Editing a two-helix minibinder against a bacterial tail assembly chaperone

The target is a bacterial tail assembly chaperone, possibly a single domain of it. Its site is a largely hydrophobic surface of helices, bordered by strands and loops.

Target sequence: MTEFNPITTLKINDGEKDYEVEAKVSFAFDQKAEKFSQETTDENGRKGTTPGFNVIFNGLLESRNKAILQFCECVTAYLKNPPTREQLEKAIDDFITESEDTLPLLQGALDKLNNSGFF

Starting minibinder: SKEELEEQKEMAREIAEELMDVIDEKEKKEPGSEEARKLRAEAGELFLMLFLLILQIKRNENQ

Computed backbone of the complex, before any changes:
């Protein structure tokens, strides 16, 4: 097993100071993700539901800020006092600017997970 | 600093590589097995680490 210095926190600013909250995938993650589920209509007029996890993941594949925000809401949902949506929006403002160095890594990871049936 | 930023980027590459290896190992296991479930959980944790690190890198690049 490769040893990493783990990154397990999301940095939040509450208007006064920076602080860090632990992020994790939890049962609360799944419950929160369900709230983002969307009704769909395919090319043949058939109706269905896209599970919220898939809505988030598809948005991440397209680098949509909405999906980044939704993911952050899900990984912090287990906390007694989760960050507010506004605090999370501030925390992710930095994703507005594309990075040639790191975006391909995230996209490659997402593609691998997608192709393996992770969701 | 520039040195810290490059170290973070290298870590991100390493986490992404480990994630790929974990996913490949998971695909070798019987679906639904305990081993496959543990590897899936590990992949999820590595993805979360990668996501958080990329967020931090982007923040540092912008200020």

All structures and binding effects here are computed, not measured. Each step edits the binder's best version so far, the working design, and is compared with it.

Step 1. Binder M11, on helix 1, grazes target N5, while L52, on helix 2, nestles against target I7, T8, T9, L10 and A23. What does M11->Q + L52->T do?

Prediction: The variant ranks far worse, with no reliable placement on the target. Shrinking the well-surrounded leucine is the likelier cause, though this pair cannot establish that.

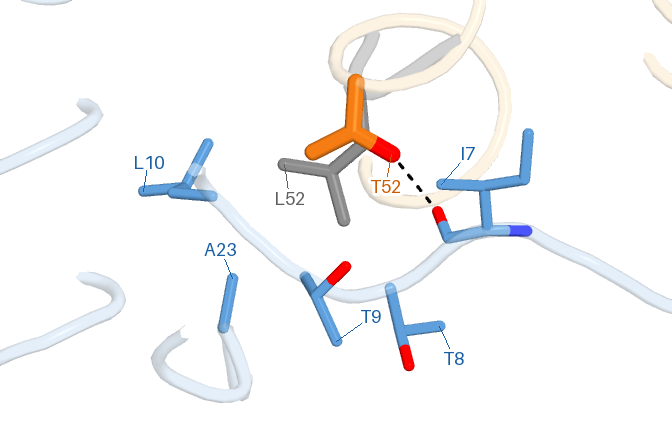
L52->T beside target I7, T8, T9, L10 and A23, with the old side chain gray, the new one orange and target residues blue. Dashes in these pictures mark polar contacts in a single prediction; the text goes by what most predictions agree on, which may be fewer bonds.

Step 2. K26, on helix 1, just reaches target S116. How does K26->W fare?

Prediction: It is expected to hurt, and the binder's position becomes uncertain. The lysine's faint contact does not explain this.

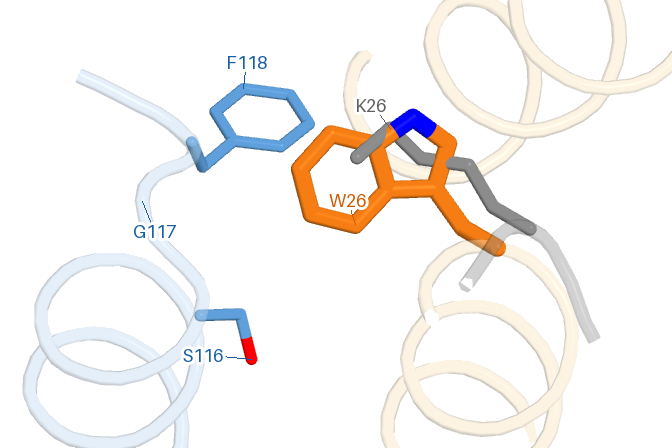
K26->W near target S116, G117 and F118.

Step 3. L48, on helix 2, rests against target A23, K24 and F71. What follows from L48->V?

Prediction: The modelled interface deteriorates sharply, leaving no dependable arrangement. Valine is also hydrophobic, but probably too short to fill this space, and it favors helices less.

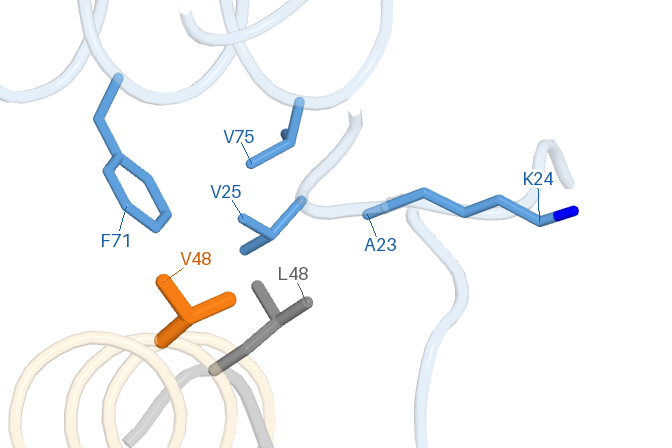
L48->V among target A23, K24, V25, F71 and V75.

Step 4. G44, on helix 2, has only a faint contact with target F118. What about G44->M?

Prediction: The edit is predicted to boost binding greatly and joins the working design. Methionine reaches target F53 and F57, plausibly filling a hydrophobic gap while steadying the helix. Binder I23 and K26 also settle against target F118, although binder N62 loses a hydrogen bond to the backbone of target D94.

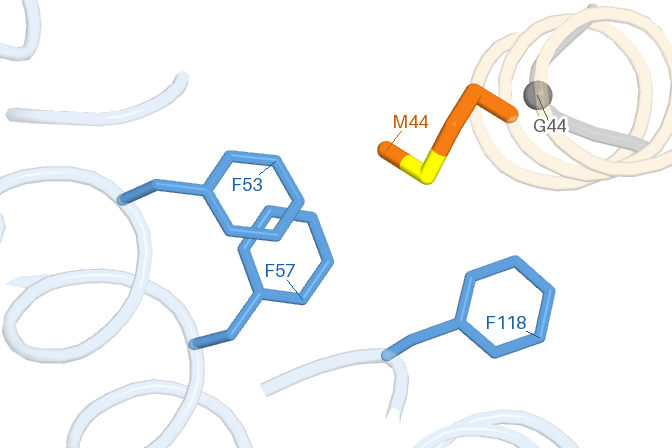
G44->M with target F53, F57 and F118.

Step 5. On helix 1, R13 lies against target L105 and I15 against target F4. What does R13->Y + I15->T bring?

Prediction: This is expected to be a much weaker binder, and it cannot be placed reliably. Threonine may cover the phenylalanine poorly, or tyrosine may crowd the leucine.

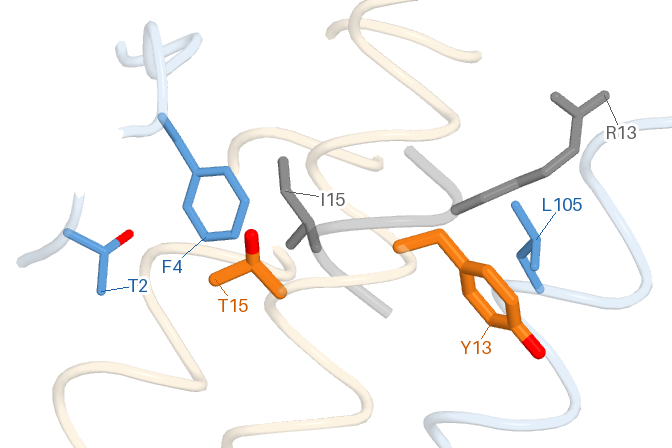
R13->Y + I15->T, overlaid on the earlier design's pose, near target T2, F4 and L105.

Step 6. E14, on helix 1, brushes target F4, and L53, on helix 2, contacts target I7. How does E14->I + L53->T compare?

Prediction: The modelled interface improves, and both edits are carried forward. I14 now leans on target F4, as does binder M11, while binder E18 and L46 lose touch with it. T53 hardly reaches target I7, but binder Q56 now meets it. A hydrophobic neighbor should suit F4 better than a charged one, though neither edit can be credited alone.

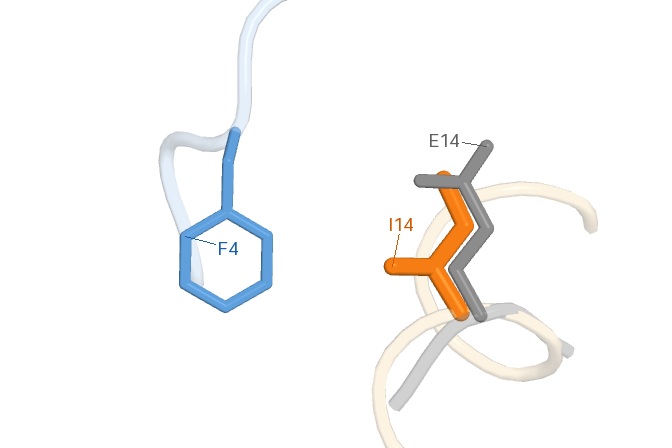
E14->I beside target F4.

Step 7. E7, on helix 1, skims target T2. Does E7->D matter?

Prediction: The ranking is essentially unchanged, and the edit is not kept. The shorter aspartate makes no lasting target contact, suggesting that the original contributes little.

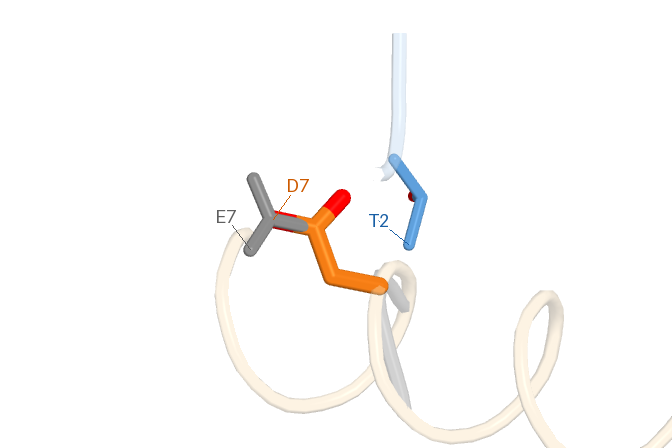
E7->D near target T2.

Step 8. On helix 2, M44 touches target V25, F53 and F57, and L55 touches target F95. What comes of M44->I + L55->M?

Prediction: The pair ranks about level, so the working design stands. I44 trades target F57 for F118, and M55 additionally reaches target L10 and I92. Binder R59 loses its hydrogen bond to the backbone of target K11. Both positions may accept other hydrophobic shapes, or a gain may offset a loss.

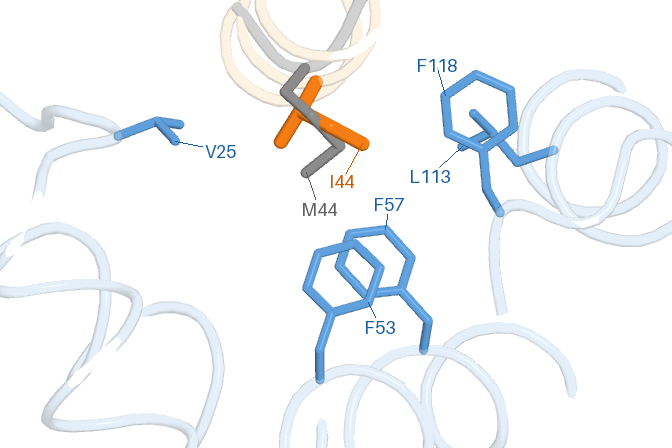
M44->I among target V25, F53, F57, L113 and F118.

Step 9. M11 now lies along target F4, N5 and P6, while E45, on helix 2, grazes target V25. What does M11->V + E45->F do?

Prediction: It is predicted to diminish binding severely. V11 retains only target F4, and F45 scarcely reaches target T8. Reduced coverage of the loop and a largely unburied aromatic ring could each contribute.

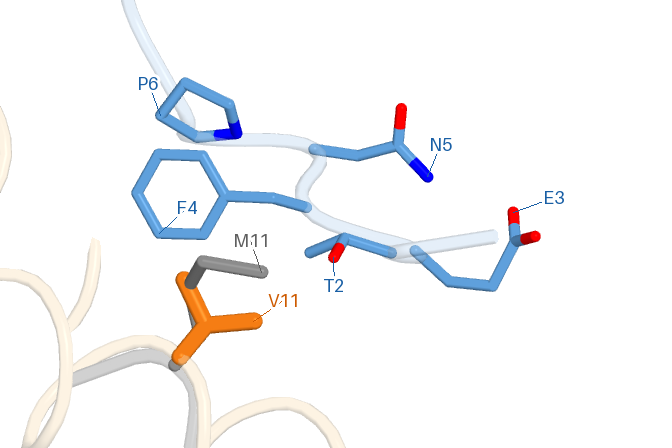
M11->V beside target T2, E3, F4, N5 and P6.

Step 10. With M11 still against target F4, N5 and P6, how does M11->Q fare alone?

Prediction: Little change in binding is expected, and methionine stays. Glutamine remains against target F4 and N5 and hydrogen-bonds to the backbone of target E3 and N5, perhaps compensating for lost hydrophobic contact. This points toward L52->T as the problem in step 1, although the working design has since changed.

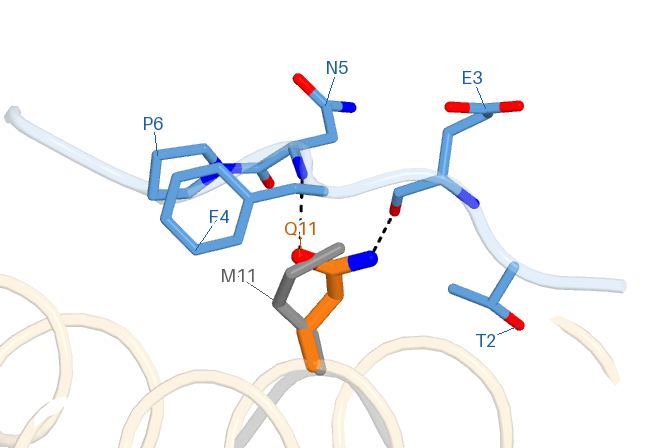
M11->Q beside target T2, E3, F4, N5 and P6.

Step 11. D24, on helix 1, forms a salt bridge with target K112. What happens with D24->Y?

Prediction: It ranks far worse, and no trustworthy complex emerges. Tyrosine removes the negative charge that complements the lysine, and its bulk may also interfere.

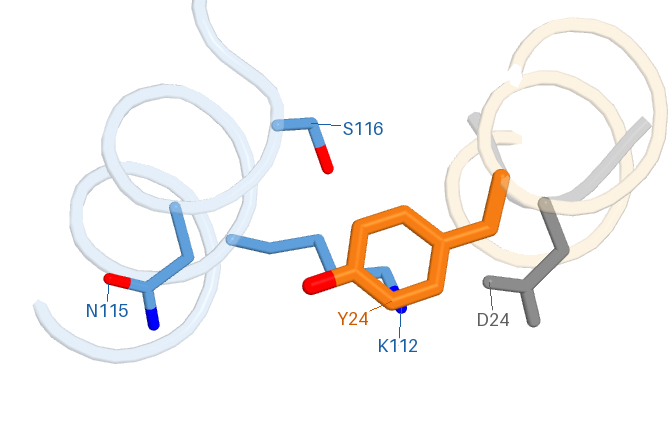
D24->Y, overlaid on the earlier design's pose, near target K112, N115 and S116.

Step 12. M20, on helix 1, rests on target K112, and M44 on target V25, F53 and F57. What is the effect of M20->L + M44->R?

Prediction: The pair is expected to hurt badly. L20 still meets target K112, although binder L19 loses target A109. R44 keeps target V25 and forms a salt bridge with target D30, but leaves both phenylalanines. The charge pair probably cannot repay that lost packing, though L20 may share the blame.

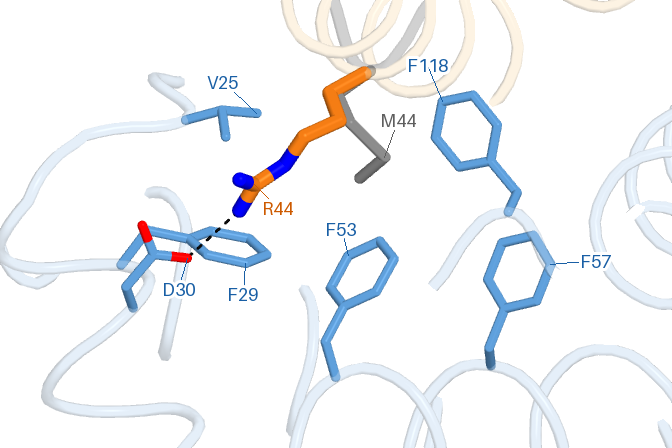
M44->R among target V25, F29, D30, F53, F57 and F118.

Step 13. F51, on helix 2, sits among target I68, F71, C72 and F95. How does F51->Y compare?

Prediction: A much weaker binder is expected, with its placement unresolved. The added hydroxyl probably finds neither room nor a hydrogen-bonding partner in this hydrophobic pocket.

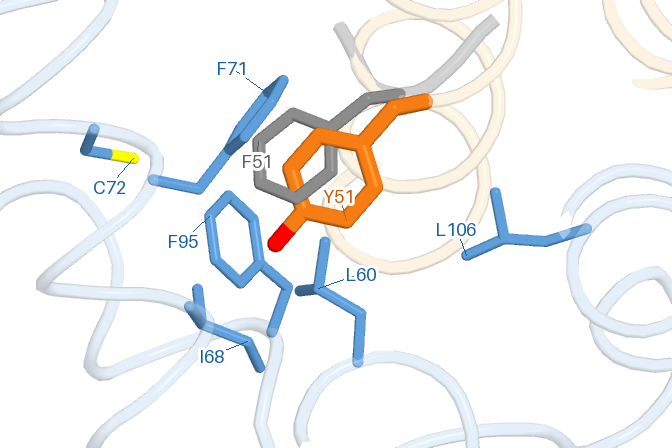
F51->Y among target L60, I68, F71, C72, F95 and L106.

Step 14. R13 still lies against target L105. What does R13->G do?

Prediction: The ranking hardly moves, and the edit is left behind. Glycine makes only a glancing contact with L105, so the arginine seems dispensable. Step 5 may therefore reflect tyrosine's bulk or the edit at position 15.

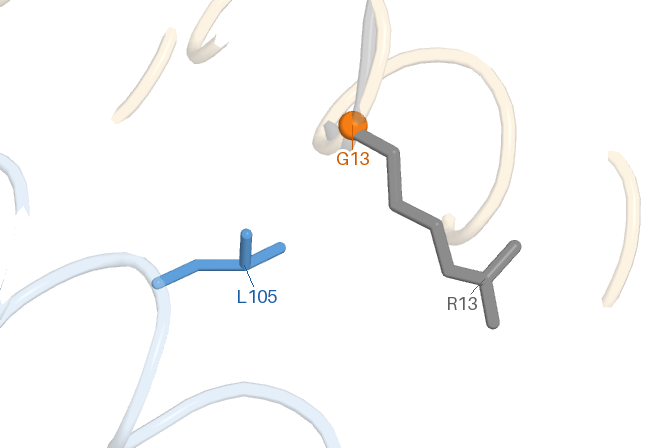
R13->G near target L105.

Step 15. E27, on helix 1, hydrogen-bonds to target S116, and E45 brushes target V25. What follows from E27->Q + E45->Q?

Prediction: The modelled interface deteriorates. Q27 touches S116 without the hydrogen bond, while Q45 still only grazes V25. The lost bond may matter, as may the removal of negative charge at either position.

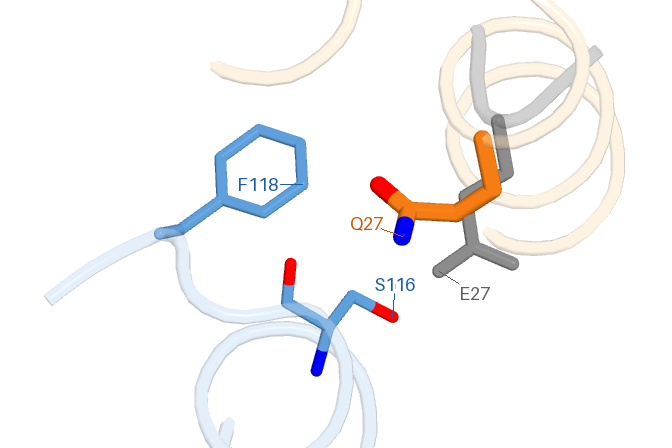
E27->Q near target S116 and F118.

Step 16. E45 is marginally in touch with target V25, and L48 is enclosed by target A23, K24, V25, F71 and V75. How does E45->S + L48->Y fare?

Prediction: The pair is predicted to diminish binding greatly and yields no dependable placement. Tyrosine may overfill the space that valine seemed to underfill. However, every variant that replaces E45 also ranks worse, and none isolates it.

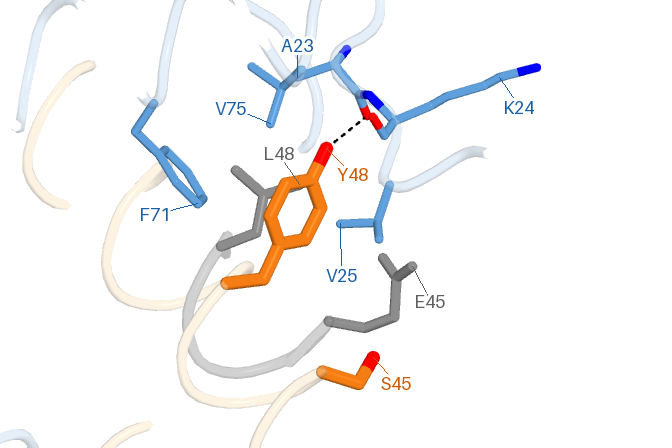
E45->S + L48->Y near target A23, K24, V25, F71 and V75.

The best design overall comes from step 6 and carries E14->I + G44->M + L53->T. It ranks far better than the start, and its interface is modelled with confidence.

Final minibinder: SKEELEEQKEMARIIAEELMDVIDEKEKKEPGSEEARKLRAEAMELFLMLFLTILQIKRNENQ

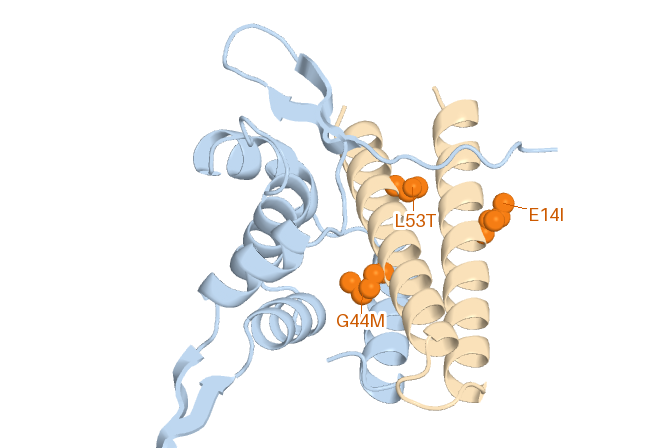
The final complex, with the target pale blue, the binder pale orange and side chains that differ from the start as orange spheres.

For this target, the predictions favor a closely fitted hydrophobic face on the binder's helix 2. Position 44 does well with methionine reaching target F53 and F57, and isoleucine may also serve. Leucine suits position 48, against target A23 and F71, and probably position 52, along target I7 to L10. Phenylalanine suits position 51, among target I68, F71 and F95. Binder F47 and I54 also lie in this core, though neither is varied.

On helix 1, the predictions favor aspartate at 24 opposite target K112 and, less certainly, hydrophobic residues at 14 and 15 around target F4 and glutamate at 27 beside target S116. Position 11 accepts methionine or glutamine, and positions 7 and 13 tolerate the smaller residues tried. They argue against shrinking L48, adding a hydroxyl to F51 and placing large aromatics at 24 or 26, and more tentatively against a charge at 44 or replacing E45.